Substitutions in a minibinder against a Turneriella parva polyketide cyclase/dehydrase

The starting design was a 93-residue minibinder modelled against a polyketide cyclase/dehydrase from Turneriella parva. Every structure and binding outcome here was computed, and nothing was measured.

Target sequence: MKYCMAALVMLMHCKSIETKIEIEAPPEVVWAEFSDFDKYGEWNPFLRVSGEMKPGSKLAVAFHRSGDDWFKMNPTVLEASNRHLIWRGRLLMPGIFTGEHEFRFEQTEKGQTVFYHNEKFNGLIVPFFPLGDTERKFEAMNAALKKRAEHATRKPK

Starting design: ELPYELSEDGKSITFYAPDGDENTFTSGPKFDLDLEGVLSPERQAMLDAEVEANLDFFKEYFKENGLPSDDASVKKAIKRIVLVLLKAMLKFN

A model of the two together, with the target as the first chain:
């Protein structure tokens, strides 16, 4: 099957969510909490994740919507090194909806962390999908990770 | 044929992507697949135009997957599945 590098440009309705938060903990501490997927139920109000954080692997991801309602998908890991995780999820078929979800942890001059939490959305349905509630969910996760990681710094293992 | 499946209790809908991904929305009440009124007439026209603008892409996908790939069949299938997806996504916002 032939691969077409730019074939989807005409379906590219693009939107993005870009959030960040400063965390008073070293990046290695923040990353350790973030990458421990099995513990997400203890702190993360937005995501549940399982699977291998390895490029090409598929993860099982559940996104909280409301109450007991979750949206589940199996995104593919695109990047998983240098405290940087990117996965790509698709709905239905190519061209309908693709999301690239990014988590990036950068060190400040004081040795603490800026956590970038972003997503780029592409596809035919993007103009129909409101993003404001999703941005609030990103920010809720960001705040919860901050709290978790700063507590861990006060009681390092 | 259809890239989605309703659960037996009708409270979950699973969409199947061609690369093996599964996408599941869970609802408290059963999904109602009456697609009338999911979009306003203006937004329905936008969807129709987007499907038309990308028809050759969708036709090639249907052909590669052994589905009816004539214009009418592809337009009908794409519009239907997009409306089902939007109804599932918008129900909880």
């Amino acid at each position: 099957m032939k691969y077409c590098m730019a074939a989807l440009v005409m379906l590219m309705h693009c939107k993005s969510i870009e959030t960040k938060i400063e965390i008073e903990a070293p990046p290695e501490v923040v990353w350790a909490e973030f990458s421990d997927f099995d513990k997400y139920g203890e702190w993360n109000p937005f995501l549940r994740v399982s699977g291998e954080m390895k490029p090409g692997s598929k993860l099982a991801v559940a996104f909280h919507r409301s109450g007991d309602d979750w949206f589940k998908m199996n995104p593919t890991v695109l990047e998983a090194s240098n405290r940087h995780l990117i996965w790509r999820g698709r709905l239905l078929m190519p061209g309908i909806f693709t999301g690239e979800h990014e988590f990036r942890f950068e060190q400040t001059e004081k040795g603490q962390t800026v956590f970038y939490h972003n997503e780029k959305f592409n596809g035919l349905i993007v103009p129909f999908f409101p993003l404001g509630d999703t941005e609030r969910k990103f920010e809720a996760m960001n705040a919860a990770l901050k709290k978790r990681a700063e507590h861990a710094t006060r009681k390092p293992k | 044929e259809l890239p989605y499946e309703l659960s037996e209790d009708g409270k979950s809908i699973t969409f199947y992507a061609p690369d093996g991904d599964e996408n599941t929305f869970t609802s408290g009440p059963k999904f109602d697949l009456d697609l009338e009124g999911v979009l306003s007439p203006e937004r329905q026209a936008m969807l129709d135009a987007e499907v038309e603008a990308n028809l050759d892409f969708f036709k090639e996908y249907f052909k590669e997957n052994g589905l009816p790939s004539d214009d009418a069949s592809v337009k009908k299938a794409i519009k239907r599945i997009v409306l089902v997806l939007l109804k599932a996504m918008l129900k909880f916002n």

The binder's third strand paired through T24 and T26 with the backbone of target K72 and W70, while binder F25 lay against target R65 and F71. Its two helices covered a largely hydrophobic surface formed by target L91–I96 and L124–P130. Binder D19 and D21 formed salt bridges with target R90 and K58, respectively. All substitutions below were in the binder, and each mutant was made from, and compared with, the working design, the best obtained up to that point.

1. The first mutant combined E22N, L47M, N54D and E64R. Loop residue E22 had grazed target K72–N74. In helix 1, L47 had rested on target L124 and F128, N54 had brushed target L11, and E64 had no stable contact. Predicted binding was flat, and the starting design was kept. M47 held only target F128 and D54 met target V9, so small gains and losses may have cancelled.

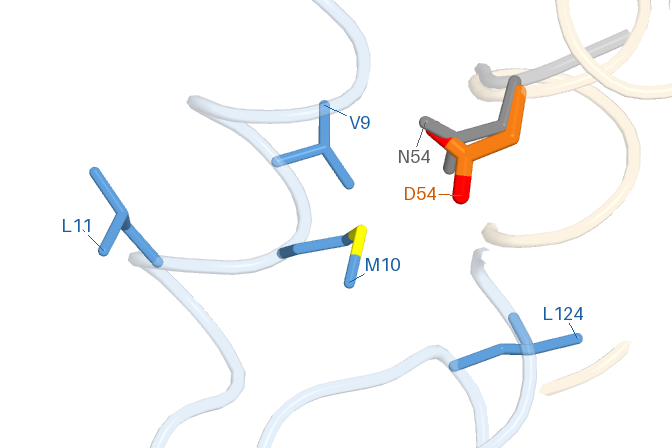
N54D near target V9, M10, L11 and L124, with the old side chain in gray, the new one in orange and target residues in blue. Each close-up shows one of several predicted models, with close polar atoms joined by dashes; some don't hold up in repeat predictions, and the text doesn't count them.

2. S27Y and L47Y placed tyrosines at a loop position that had skimmed target D69 and at the helix 1 position against target L124 and F128. The predicted result was far worse, and the mutant was discarded. Y27 found no lasting partner, while Y47 kept both of leucine's. A rigid ring may have fitted position 47 less well than leucine or methionine, but the contacts did not explain the drop or assign it to either substitution.

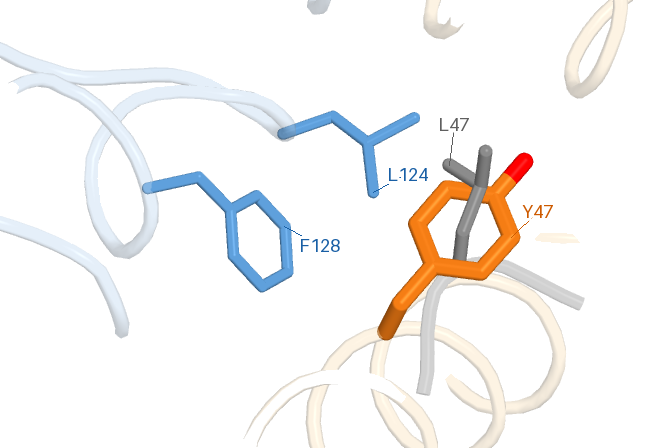
L47Y beside target L124 and F128.

3. Q44H replaced a helix 1 glutamine that made no persistent contact with the target. It was predicted to be neutral for binding and was not adopted. Histidine also stayed clear of the target, consistent with a position outside the interface.

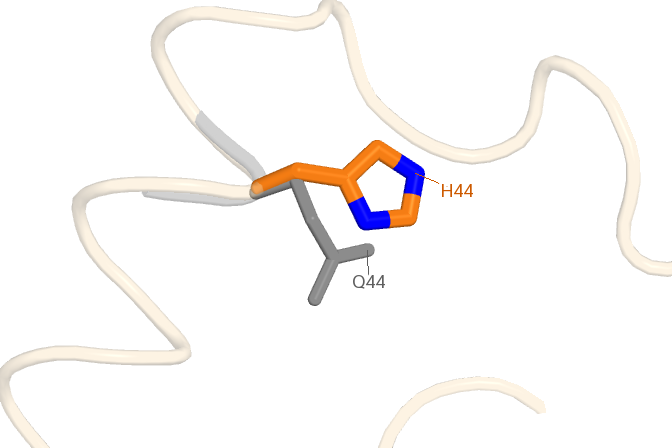
Q44H, with no target residue near enough to be drawn.

4. E50F replaced a helix 1 glutamate that had hydrogen-bonded to target H13 and lain against both it and target L124. Predicted binding fell sharply, and the substitution was rejected. The mutant could not be placed on the target with confidence, so its contacts could not be interpreted. Possibly the site needed a side chain more flexible than a bulky phenyl ring.

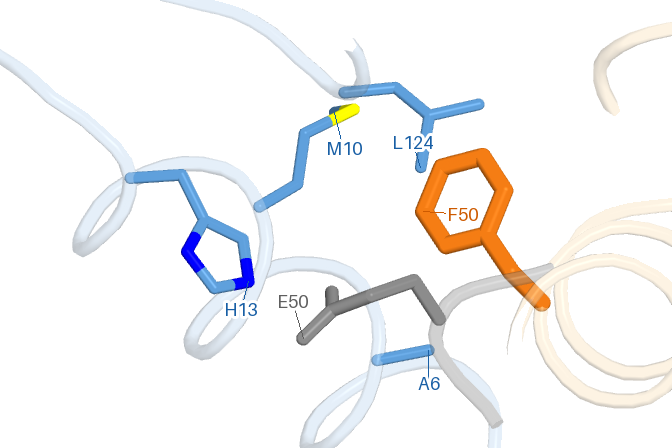
E50F with target A6, M10, H13 and L124.

5. F58I and L86I altered one hydrophobic residue in each helix. F58 had contacted target I96 and L124, and L86 had contacted target I125 and F128. The mutant was worse in the prediction and was set aside. The binder shifted: I58 lost target I96, I86 exchanged target I125 for P130, and binder V82, L85 and M89 each lost a hydrophobic partner. New salt bridges from binder D21 apparently did not compensate. Isoleucine, branched close to the backbone, may have filled one or both sites poorly.

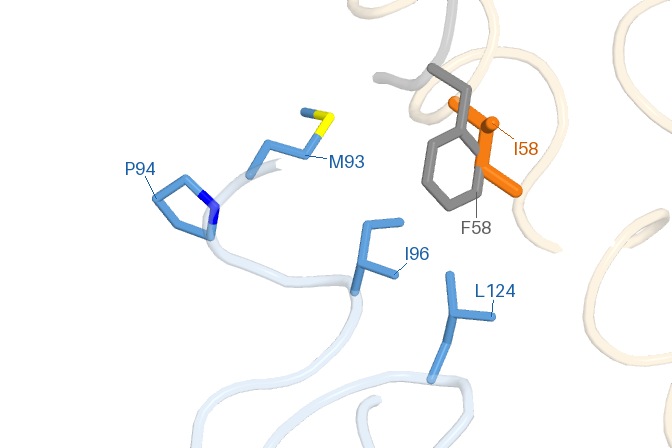
F58I among target M93, P94, I96 and L124.

6. Y16H changed a loop tyrosine that had only glanced off target L92. The substitution was predicted to benefit binding, and the mutant became the working design. H16 made no consistent contact with the target, so the contacts offered no explanation. An indirect effect on the loop's conformation was possible.

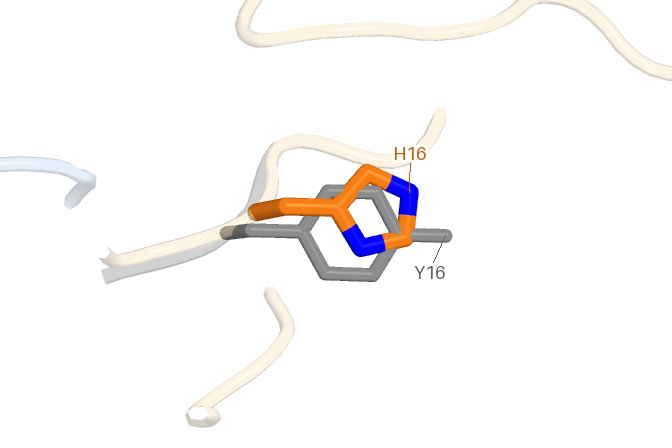
Y16H, with no target residue within drawing range.

7. N23Y was paired with R43M. In strand 3, N23 had lain against target F71 and L91 and hydrogen-bonded to the backbone of target L92, while R43 in helix 1 had rested on target F128. Predicted binding went down, and neither was kept. Y23 additionally reached target M73 and R90, its hydrogen bond moving to the latter's backbone, and M43 stayed on target F128. Binder K91 lost a salt bridge with target D69. The tyrosine may have crowded the strand edge despite its extra contacts, although it was not tested alone.

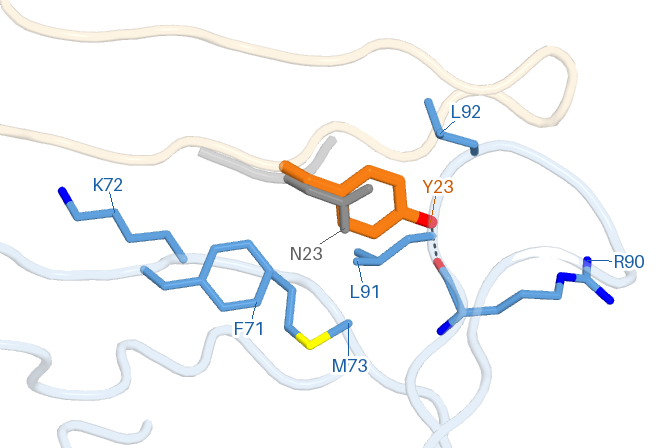
N23Y among target F71, K72, M73, R90, L91 and L92.

8. P3F replaced a loop proline near the N-terminus that had not engaged the target. The computed verdict was better, and P3F joined Y16H in the working design. F3 settled against target M93, and binder L85 gained contact with target I125, although binder N23 and K91 each lost a polar interaction. Aromatic rings pack well against methionine, and the gain plausibly came from covering more of this hydrophobic loop.

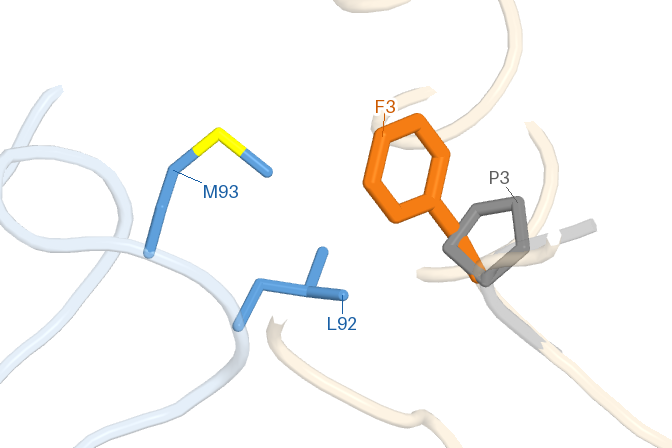
P3F next to target L92 and M93.

9. T24W, F25Y, S27K and E60W were introduced together. T24 had paired with the backbone of target K72, F25 had lain on target R65 and F71, S27 had brushed target D69, and E60 in helix 1 had been free of the target. The set was predicted to be strongly detrimental and was dropped. W24 and Y25 made only marginal contacts, K27 and W60 made no stable ones, and binder D21 lost its salt bridge with target R90. Disrupted strand pairing was the likeliest cause, though no single substitution could be blamed.

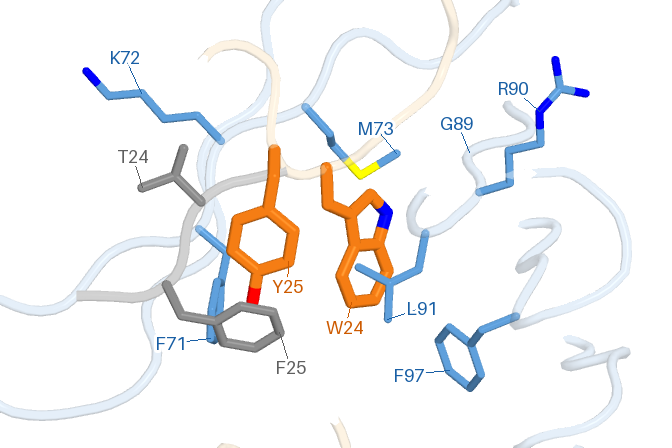
T24W and F25Y near target F71, K72, M73, R90 and L91, with the old binder laid onto the new pose.

10. R43E reversed the charge of a residue that, in the working design, hydrogen-bonded to the backbone of target P127 and lay on target F128. Predicted binding held level, and arginine was retained. E43 lost the hydrogen bond but still met target F128, suggesting that the nonpolar stem of the side chain mattered more than its charge.

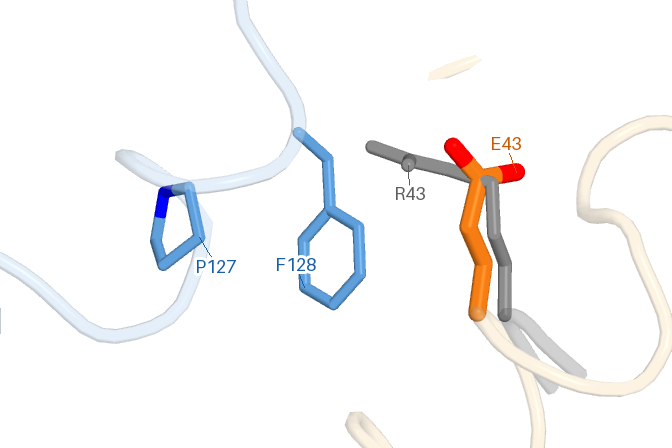
R43E beside target P127 and F128.

11. E50M put methionine in place of the glutamate that hydrogen-bonded to target H13 and touched target L124. The prediction was essentially neutral, and the working design stood. M50 stayed against both residues and extended to target P127 and F128, while binder D21 and T26 each lost a polar interaction. The added packing may have offset the missing hydrogen bond to target H13. Because methionine was tolerated, the failure of E50F probably reflected shape more than the loss of that bond.

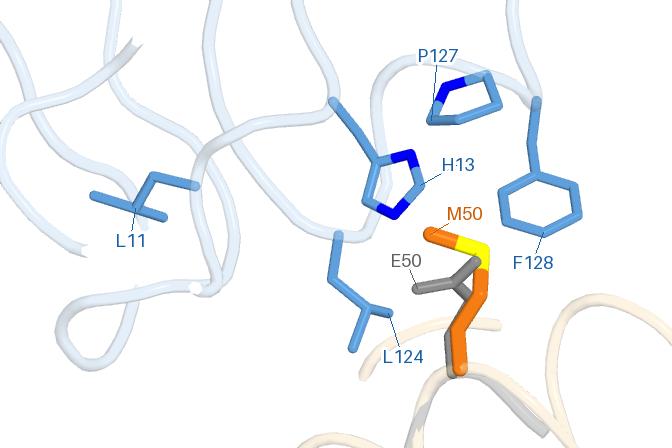
E50M with target L11, H13, L124, P127 and F128.

12. T24Y and M89V changed the strand residue paired with target K72 and a helix 2 methionine that had contacted target L91, I125 and F129. The pair was expected to be detrimental to binding and was not carried forward. The binder moved, and Y24 no longer paired with target K72. V89 kept a backbone hydrogen bond to target R65 but traded methionine's hydrophobic partners for target F71. Either a large ring in the strand or valine's short reach could have unseated the interface.

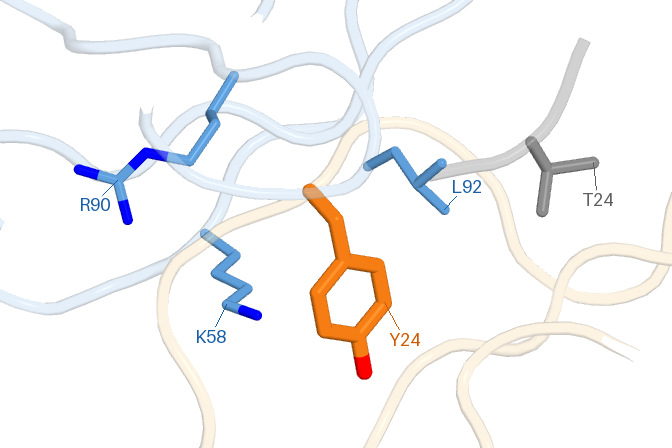
T24Y near target K58, R90 and L92, with the old binder superposed on the new pose.

13. L90S and N93Y lay at the C-terminal end, where L90 had lightly touched target F128 and P130 and N93 had no regular partner. Computed binding was about unchanged, and both were left out. S90 withdrew from the target while Y93 came to rest on target P130, so one peripheral contact may simply have replaced another.

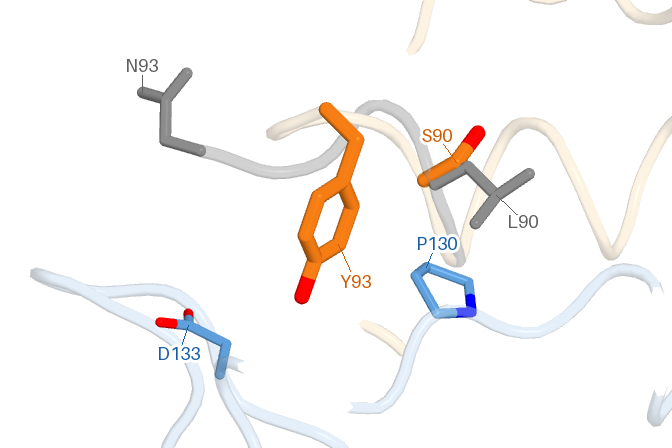
N93Y and L90S near target P130 and D133, with the old binder overlaid on the new pose.

14. T26I replaced a strand 3 threonine that had paired with target W70 and also hydrogen-bonded to the backbones of target D68 and W70. It came out neutral in the prediction and was not taken up. I26 only grazed target W70, and the contacts did not explain why the lost bonds cost so little. Isoleucine shares threonine's branched, strand-favoring shape, which may have helped.

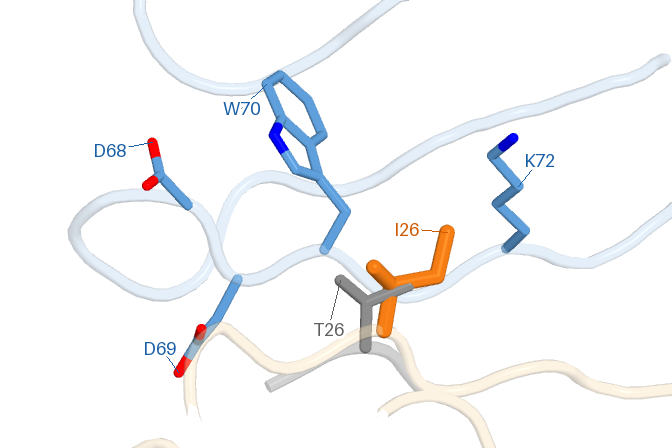
T26I alongside target D68, D69, W70 and K72.

15. N23S was combined with R80K. N23 had contacted target F71, L91 and the backbone of R90, whereas R80 in helix 2 had made no lasting contact. The pair was predicted to favor binding, and both entered the working design. S23 lay against target F71 and M73, and K80 remained off the interface. Binder M89 gained target F97, while binder D19 and D21 lost their salt bridges with target R90. A small residue may have let the strand seat more comfortably, consistent with the poorer N23Y mutant, but the contribution of R80K was not separated.

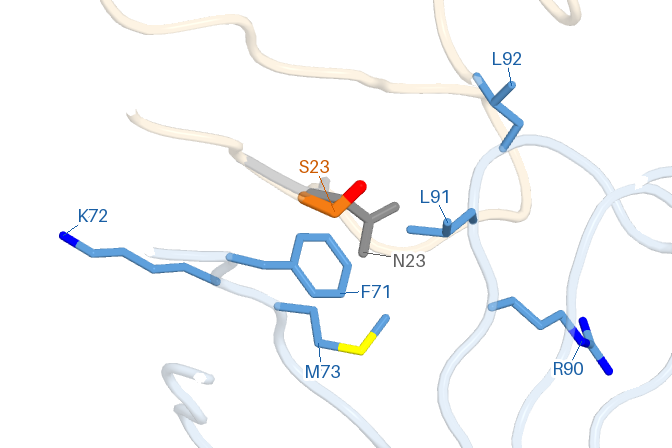
N23S among target F71, K72, M73, R90, L91 and L92.

16. F25K and T26Y changed adjacent strand residues, the first lying on target R65 and F71 and the second paired with target W70. Predicted binding dropped steeply, and the mutant was rejected. Y26 took over the contacts with target R65 and F71, K25 was left with glancing ones, and the backbone pairing at binder positions 24 and 26 was lost. The strand had probably slipped out of alignment, and a lysine may also have been unwelcome near the positive charge of target R65.

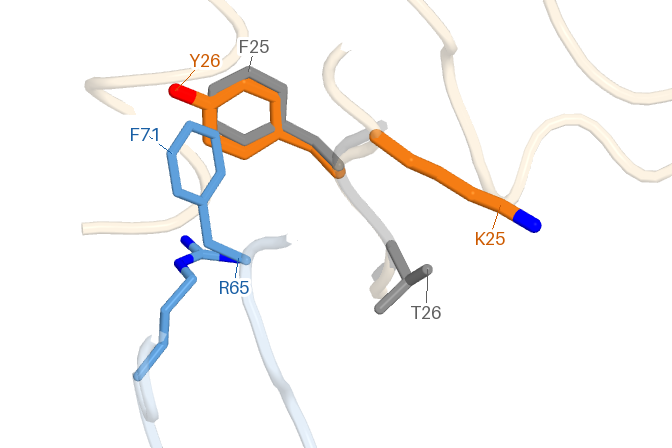
T26Y and F25K near target R65 and F71, with the old binder laid onto the new pose.

17. G28S, M46K, E50M and V82S were made together. Loop residue G28 had hydrogen-bonded through its backbone to target D69. M46 had rested on target F128, E50 on target H13 and L124, and V82 in helix 2 on target L124 and I125. The predicted outcome was better, and all four joined the working design. S28 and K46 preserved the earlier contacts, M50 again extended to target P127 and F128, and S82 made only light contact. Binder L47 gained target L124 and binder F58 gained target M10, hinting that helix 1 sat more closely. E50M alone had been neutral on an earlier design, so no single substitution could be credited.

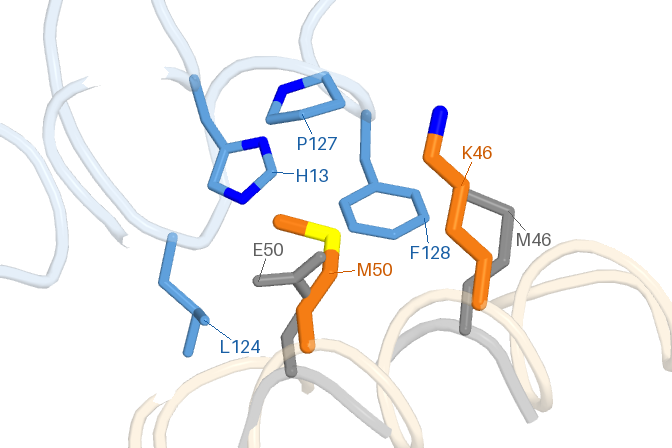
E50M and M46K with target H13, L124, P127 and F128.

18. T26I was revisited, now with A72K. T26 had paired with target W70 and hydrogen-bonded through its backbone to target R65, while binder A72 in helix 2 had no stable contact. The mutant was predicted to be neutral for binding and was not adopted. I26 kept the backbone pairing and lay against target W70 and K72, and the new lysine stayed off the interface. Threonine's hydroxyl again appeared dispensable.

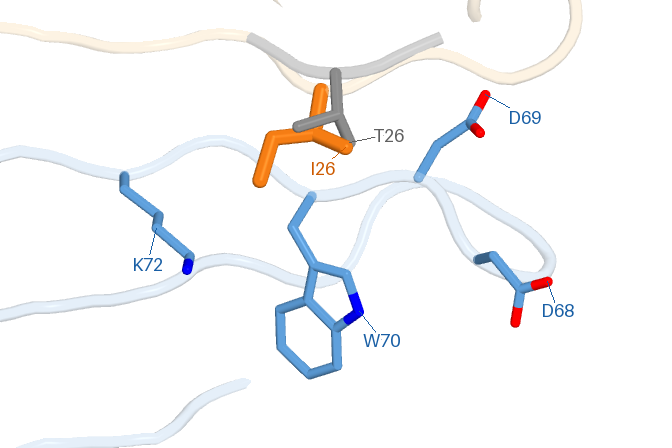
T26I next to target D68, D69, W70 and K72.

The best design overall was mutant 17, which carried P3F, Y16H, N23S, G28S, M46K, E50M, R80K and V82S. It was predicted to bind far better than the starting design, with a confidently modelled interface.

Final design: ELFYELSEDGKSITFHAPDGDESTFTSSPKFDLDLEGVLSPERQAKLDAMVEANLDFFKEYFKENGLPSDDASVKKAIKKISLVLLKAMLKFN

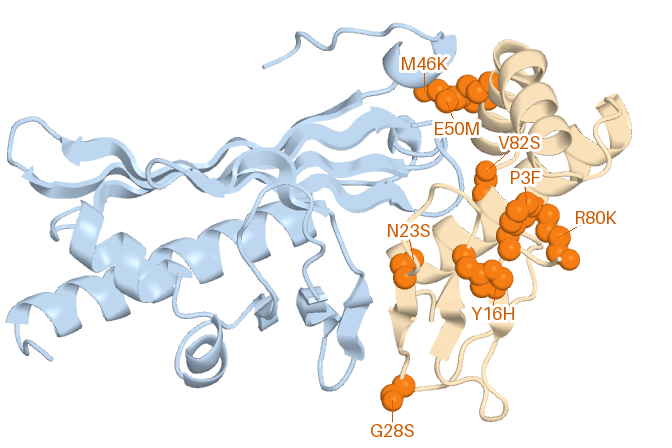
The whole final complex, with the target in pale blue, the binder in pale orange and side chains that differ from the start as orange spheres.

The predictions favored a binder that paired a strand with target W70–K72 and covered the neighboring hydrophobic loops. In that strand, the preferred pattern was a small residue at binder position 23, threonine at 24, phenylalanine at 25 against target R65 and F71, and threonine or isoleucine at 26. Around target L92–I96, the models favored nonpolar side chains, including binder F3, F57, F58, Y61, I78 and I81. Target L91, F97 and L124–F129 were covered by binder L47, L85, L86 and M89, with flexible methionine or glutamate suiting position 50. Binder positions 43 and 46 accepted charged residues with nonpolar stems against target F128, and salt bridges to target R90 appeared expendable. Histidine was preferred to tyrosine at binder position 16, for reasons the contacts did not reveal.

The clearest thing to avoid, by these predictions, was phenylalanine at binder position 50. Mutants with new aromatic rings at 23–27 or 47, or with isoleucine or valine replacing the packing residues at 58, 86 and 89, also fared worse, although those substitutions were tested only in combination.